# Designing an antibody Fv against a DUF3860 domain-containing protein

Target, a DUF3860 domain-containing protein from a Nitrosopumilales archaeon: MANDKTADIQARIETLLKGEPLKSYSKEEIIDKLSDSYPNMEVERMLGEMEVSSSMTNSQSHVDSTCRGGTVYFQWR

Starting Fv (heavy chain H: and light chain L:, each numbered sequentially; unprefixed residues are the target's): VH: EVQLQQSGPELVKPGASVKMSCKASGYTFTDHGMHWVKQKPGQGLEWIGYISLLKDDTKYNEKFKGKATLTSDKSSSTAYMELSSLTSEDSAVYYCARFSGSYYWGQGTLVTVSA VL: DIVMTQSPATLSVTPGDRVSLSCRASQSVRSFLHWYRQKSHESPRLLIKYATKSASGIPSRFSGSGSGSDFTLSINSVEPEDVGVYYCQNNLDNLITFGSGTKLEIK

Folding the sequences together gives this model.
């Protein structure tokens, strides 16, 4: 149930990032783009999880995250 | 420029149904869902529901289940709302709205239910 | 069901006044709170999203604050064009609710 939506949300975020791999997206931009398809709180939660995953030492993720001026950005690698 | 152009005003009798339209332009229609909002004269805003065009599903405010039906035609970039079994309580302006990215509202469709 | 309570219901002011409009949620909506202004005979217009983020093209005199269940929209110097009804909107789980509105008038 929640895990099914969670996997779907992660895949949608990755599709968004992969479609413009040279662009860094702010967290708010991603939430806005998915807000008509998924609950905003669930998208925010998934982005938090992806931020943590991208910073792990054994990460093979194509998603990179950085924090600039208190705003978290995501980009496809 | 993004526009949500709604169909014209409707004058209908109690017990009838009405179907109104909301034509989107200036963006990829299937990238965003469409919300519908009711406003009775001189009163506040009441959310009716939305249709996700990416996932092809709908979600309704419980108050409007059985009253409102949301559909779309992707080939014409048009969302529709049908209201059934009309009463004077359904007399209102009805808005379509996009609540994602930059938020947009249509100009509203006035529905007047009169015997 | 999350109830959004706005106060005051009506606010009569003089141009140049600083005003604050209140929106309170019956339970936490975190930062998923948006503000709109509706001028007479017009559709609503987004002013602030996510409690504090100005929408594109909105004058800097508008600002939002708060999180959780208590939110404020501030206008630091009211202009005559600001007349209208202001609504807050909860969008926490995409089950949208609106506040009852605050009508802003010029004396």

All structures and binding effects here come from prediction, not measurement.

## Step 1: H:S52->N / H:K55->L / H:G101->Y

Can these swaps be regarded as beneficial for engaging the target?

Result: Yes, they are predicted to be beneficial, and all carry forward. In CDR-H2, H:N52 hydrogen-bonds to Y38 and the S37 backbone, while H:L55 trades a salt bridge with D8 for packing. In CDR-H3, where glycine only grazed D32, H:Y101 bonds to it through its backbone and rests against K33. No swap can be credited alone.

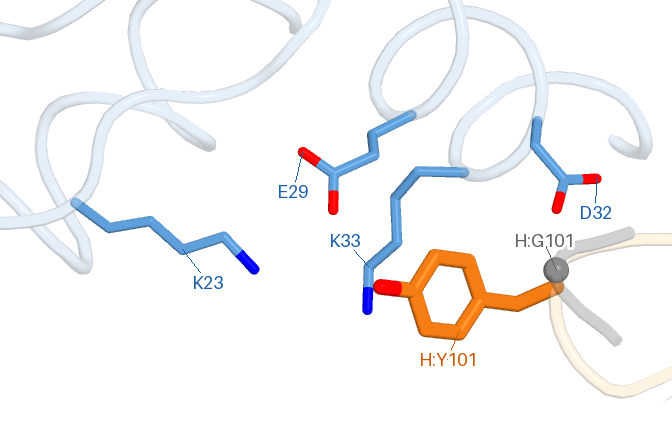
H:G101->Y near D32 and K33, with the old side chain gray, the new one orange and target residues blue. Here and below, any dashes link polar atoms that lie close in one sampled model; the text counts only contacts that most of the models share.

## Step 2: L:N94->Q / L:I96->Y

Is this variant predicted to bind less well than the running best?

Result: Yes, weaker binding is predicted. In CDR-L3, L:Q94 gives up a bond to the Y38 backbone and leans on P39. L:Y96 reaches the S35 backbone, where isoleucine had no lasting contact. H:H32 loses its hold on D36, so the added bulk may disturb the neighboring heavy chain.

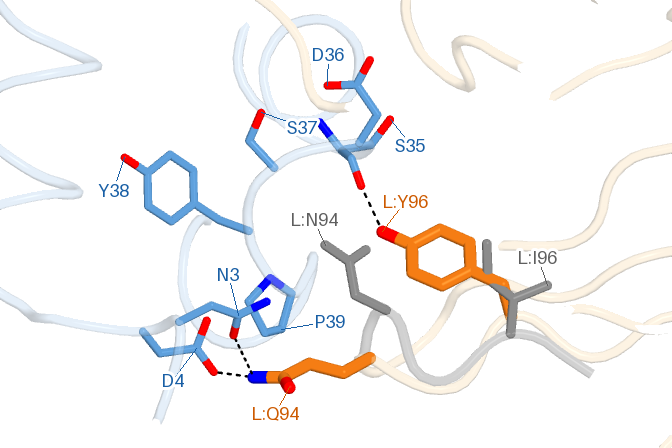
L:N94->Q / L:I96->Y beside S35, Y38 and P39.

## Step 3: H:S100->Q / L:I96->Y

Does the prediction say this pair helps, hurts, or is neutral?

Result: It hurts. H:Q100 exchanges serine's hydrogen bond with D36 for bonds to the D32 and K33 backbones, while L:Y96 only brushes S35. D36 switches partners from H:H32 to H:H35 and H:Y50. These exchanges leave the decline unexplained.

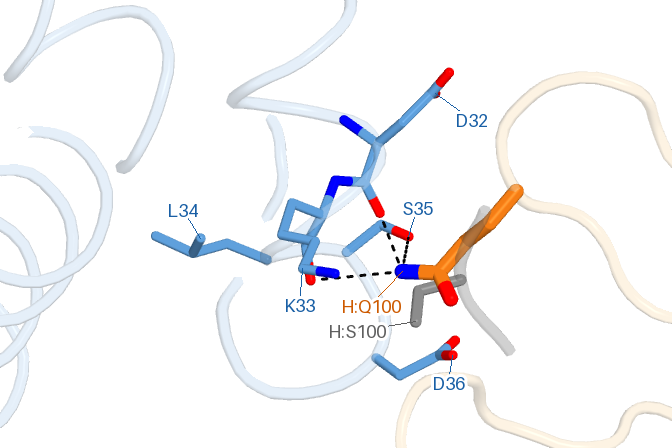
H:S100->Q near D32, K33 and D36.

## Step 4: H:S100->Q / L:K53->T

Is this variant predicted to be worse at binding than the running best?

Result: No, it's better, and becomes the running best. H:Q100 makes the same backbone bonds as in step 3. In CDR-L2, lysine hardly reached E28, whereas the shorter L:T53 packs and hydrogen-bonds there. Since both steps share the glutamine, the difference points to adding L:T53, omitting L:Y96, or both.

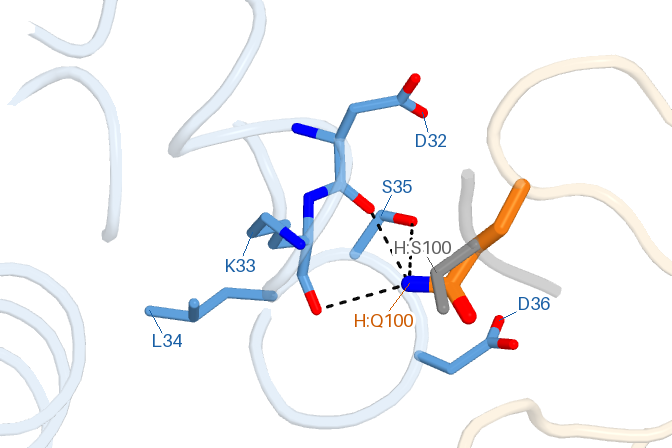
H:S100->Q alongside the target's D32 to D36 stretch.

## Step 5: L:F32->Y / L:L92->Q

Weaker or stronger in the model: the binder with these swaps?

Result: Much weaker, with no reliable bound arrangement. L:F32 in CDR-L1 lay against I31, N40 and E44, and L:L92 against M41. Both swaps add polarity, which may suit the greasy I31 and M41 poorly.

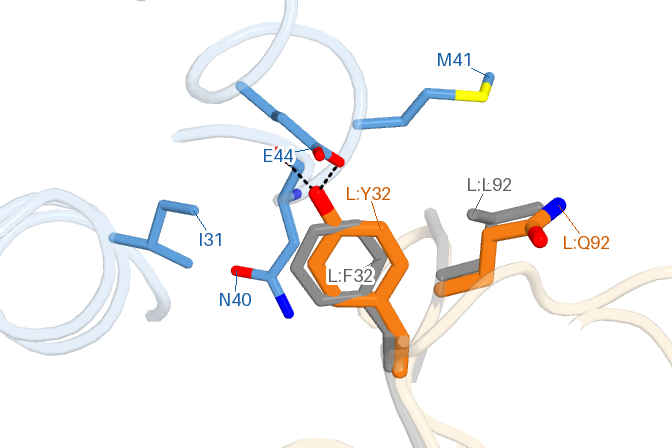
L:F32->Y / L:L92->Q near I31, N40, M41 and E44.

## Step 6: H:Y50->R / H:N52->Y / H:Y103->E

Can this trio be expected to benefit binding?

Result: No, it is predicted to be highly detrimental. H:R50 keeps a bond to the D36 backbone but loses the ring's packing, and H:Y52 replaces a hydrogen bond there with packing. H:E103 makes no stable contact where tyrosine skimmed D32, and the L:K49 salt bridge to D32 disappears. Extra negative charge near that aspartate may contribute.

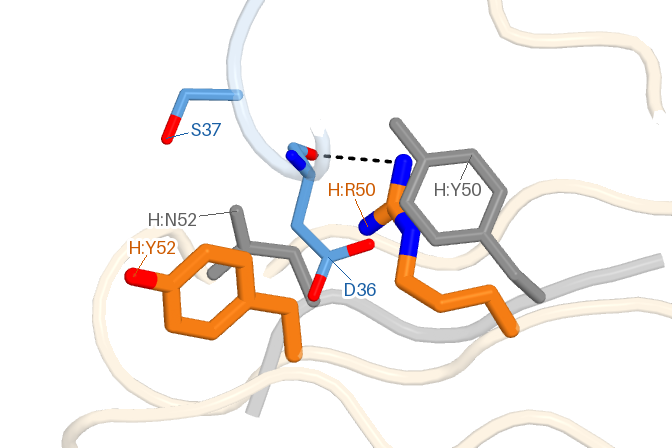
H:Y50->R / H:N52->Y beside D36 and S37.

## Step 7: L:F32->W / L:T53->V

Is poorer binding expected from this pair?

Result: Yes, far poorer, and the model cannot place the binder with confidence. Tryptophan may be too large for the space by I31 and N40, and valine lacks the hydroxyl that L:T53 offers E28.

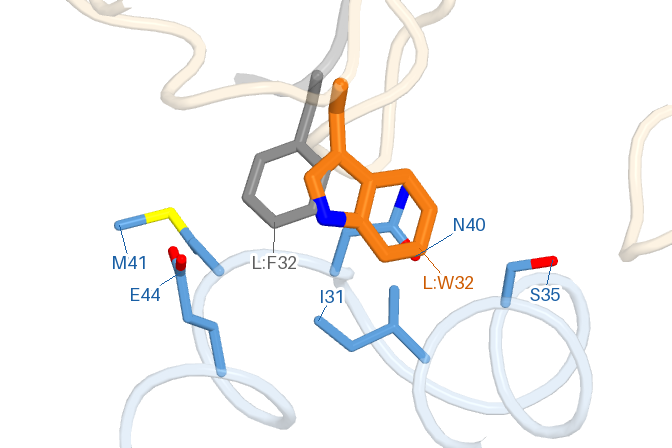
L:F32->W laid onto the earlier design's pose, near I31, N40 and E44.

## Step 8: H:Y101->P / H:Y103->L

Rate the predicted effect: helps, hurts, or neutral?

Result: Hurts badly, leaving no trustworthy pose. H:Y101 packed and hydrogen-bonded with both D32 and K33, while H:Y103 was peripheral. Proline removes the ring and the backbone NH and constrains the loop, making it the likelier cause.

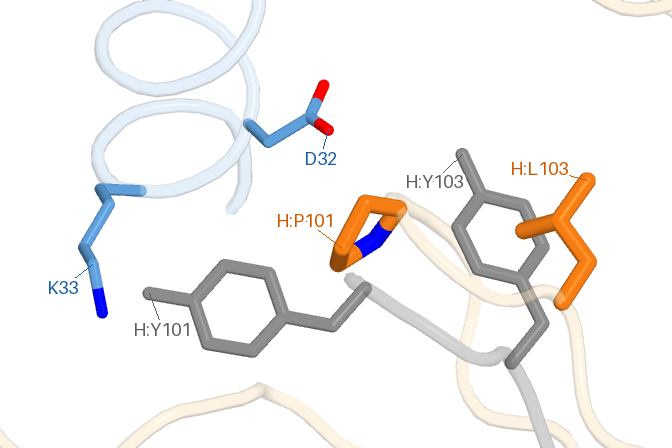
H:Y101->P / H:Y103->L near D32 and K33.

## Step 9: L:D93->N / L:N94->Q

Is this variant modelled as a worse binder than the running best?

Result: No, it's better, and both swaps are kept. L:N93 stays at the fringe of P39 and M41 but sheds a negative charge, perhaps useful against an acidic surface. L:Q94 trades the Y38 backbone bond for one to the S35 backbone and packs against Y38 and P39. In step 2, accompanied by L:Y96, it lacked that S35 bond.

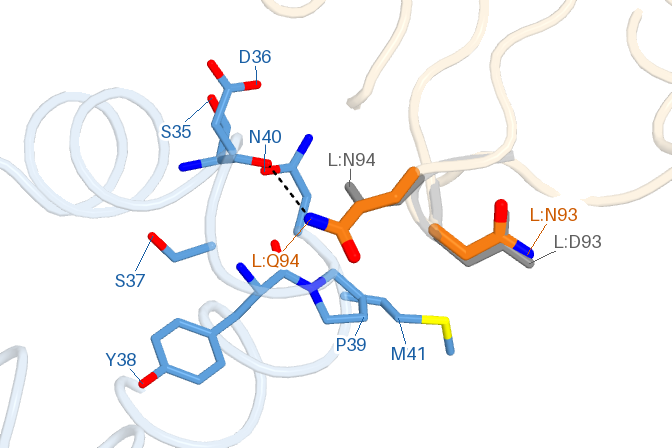
L:D93->N / L:N94->Q near S35, Y38, P39 and M41.

## Step 10: L:R30->S / L:Y50->K

Is predicted binding weaker or stronger with this pair?

Result: Far weaker. L:S30 cannot reproduce arginine's salt bridge to E44. L:Y50 covered E28, I31 and D32 and hydrogen-bonded to D32, but lysine scarcely meets E28, and L:T53 loses E28 too. Positive charge appears a poor substitute for the ring.

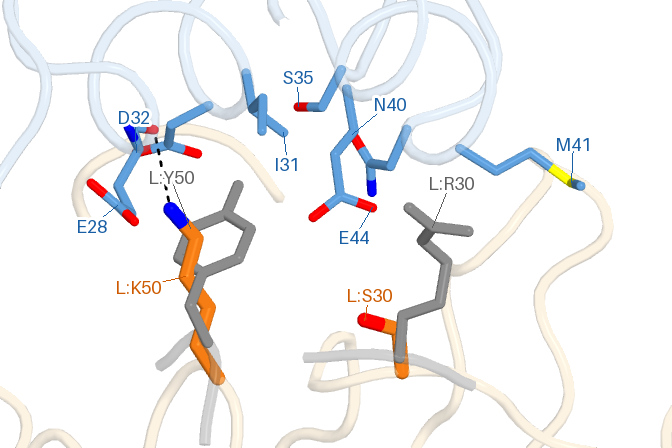
L:R30->S / L:Y50->K facing E28, I31, D32 and E44.

## Step 11: H:G33->S / L:F32->Y

Can these swaps be regarded as beneficial in the model?

Result: No, they are severely detrimental, and no dependable pose emerges. H:G33 in CDR-H1 bonded to D36 through its backbone, an approach that a side chain might crowd. The hydroxyl on L:Y32 is an equally plausible cause.

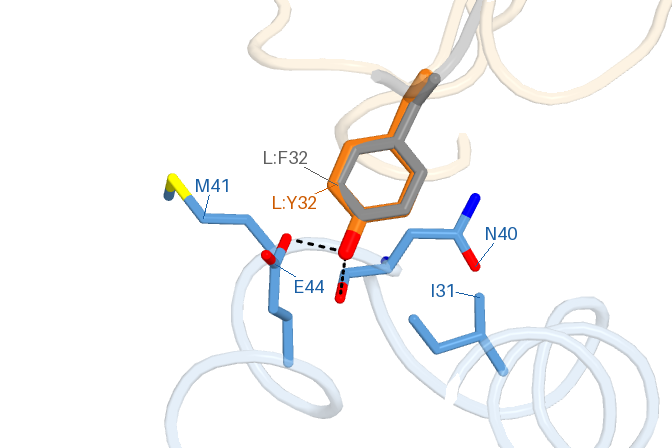
L:F32->Y near I31, N40 and E44.

## Step 12: H:H32->Y / L:F32->Y

Would this variant be expected to bind less well?

Result: Yes, much weaker binding is predicted. H:Y32, like histidine, only skirts D36. L:Y32 keeps its packing and adds a hydrogen bond to E44, but L:Y50 loses I31 and H:Y101 loses its bond to K33. The new bond may come at the expense of the surrounding fit.

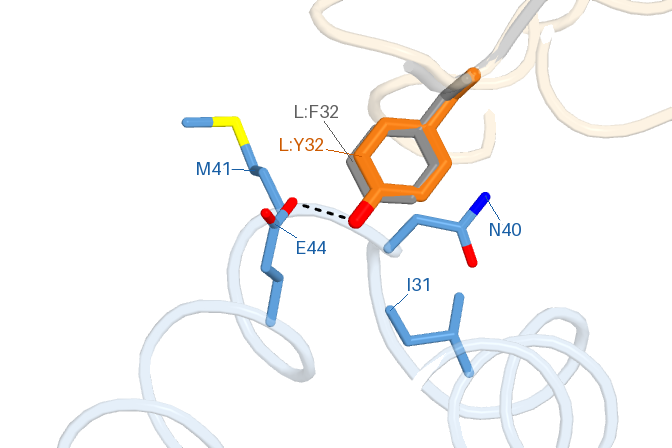
L:F32->Y with I31, N40, M41 and E44.

## Step 13: H:L54->P / H:Y101->E / L:F32->Y

By prediction, does this trio help, hurt, or change nothing?

Result: It hurts. H:P54 grazes R12 and S37, where leucine had no consistent contact. H:E101 keeps the backbone bond to D32 and forms a salt bridge with K33, but forfeits the ring's packing. L:Y32 bonds to E44 instead of packing on it, and D36 loses its H:H35 bond and H:Y50 packing.

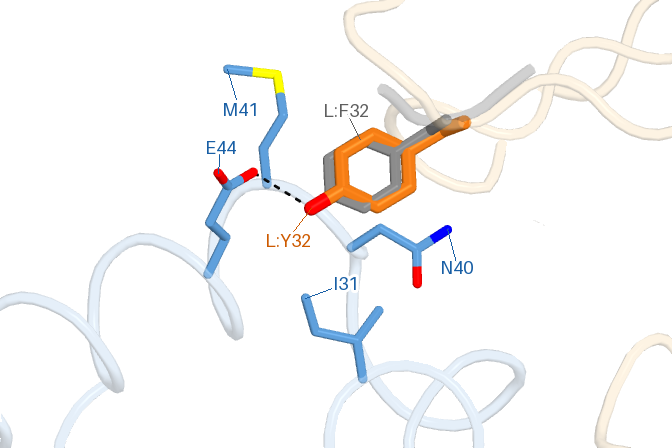
L:F32->Y beside I31, N40 and E44.

## Step 14: H:H32->Y / L:I96->Y

Is this variant expected to be worse at binding?

Result: Yes, worse. H:Y32 remains marginal at D36. L:Y96 bonds to the S35 backbone while L:Q94 loses that bond, suggesting competition. H:N52 gains bonds to D36 and S37, but H:H35 and H:Y101 lose theirs to D36 and K33, respectively.

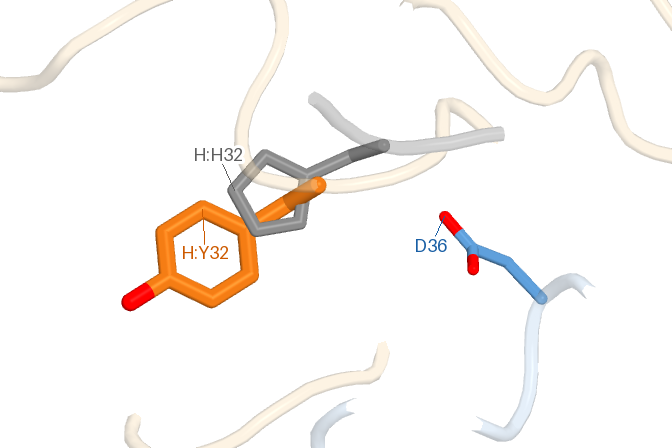
H:H32->Y next to D36.

## Step 15: L:F32->Y / L:I96->Y

Weaker or stronger, as computed: the binder with both tyrosines?

Result: Much weaker. L:Y32 bonds to E44 and L:Y96 to D36, yet L:Y50 again loses I31, H:Y101 its K33 bond, and L:L92 its backbone bond to M41. Added hydrogen bonds apparently cannot repay the disturbed contacts.

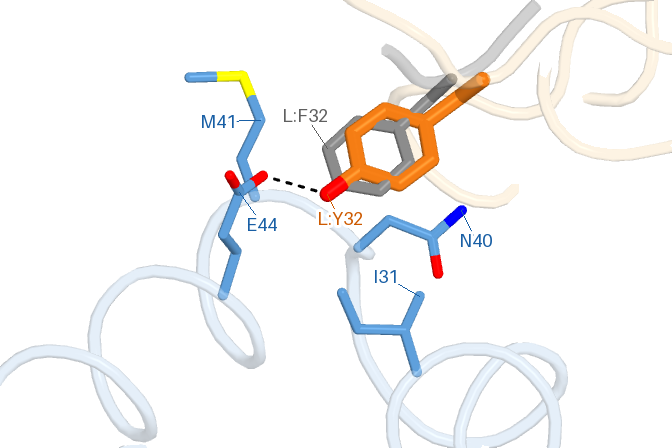
L:F32->Y facing I31, N40, M41 and E44.

## What this target wants from a binder

The best design comes from step 9 and includes the swaps of steps 1 and 4. It is predicted to bind far better than the start, with moderate confidence in the interface.

Its sequence: VH: EVQLQQSGPELVKPGASVKMSCKASGYTFTDHGMHWVKQKPGQGLEWIGYINLLLDDTKYNEKFKGKATLTSDKSSSTAYMELSSLTSEDSAVYYCARFQYSYYWGQGTLVTVSA VL: DIVMTQSPATLSVTPGDRVSLSCRASQSVRSFLHWYRQKSHESPRLLIKYATTSASGIPSRFSGSGSGSDFTLSINSVEPEDVGVYYCQNNLNQLITFGSGTKLEIK

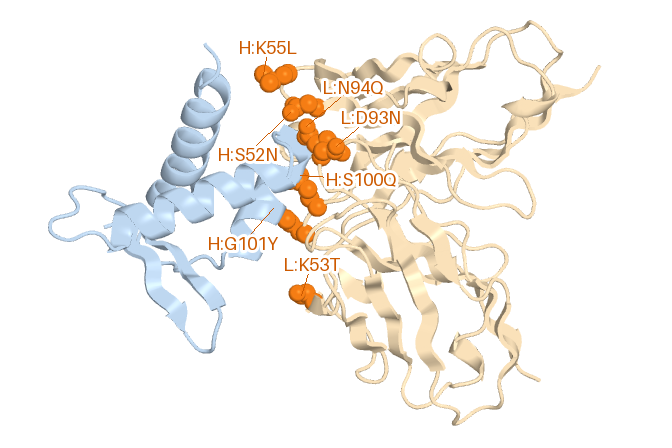
The whole final complex, with the target pale blue, the binder pale orange and changed side chains as orange spheres.

The predictions favor meeting the target's helical acids with well-placed partners: L:T53 for E28, framework L:K49 for D32, L:R30 for E44, and H:H35 and the H:G33 backbone for D36. They favor tyrosines at H:50, H:101 and L:50, which combine packing with hydrogen bonds, and nonpolar L:F32 and L:L92 against I31 and M41. Glutamines at H:100 and L:94 reach the target's backbone, though each helped only within particular combinations.

They disfavor replacing those tyrosines with charged residues or proline, enlarging L:F32, and putting tyrosine at L:96. Every such variant fared worse, although none of these swaps was tested alone. A new hydrogen bond should be weighed against the contacts it displaces.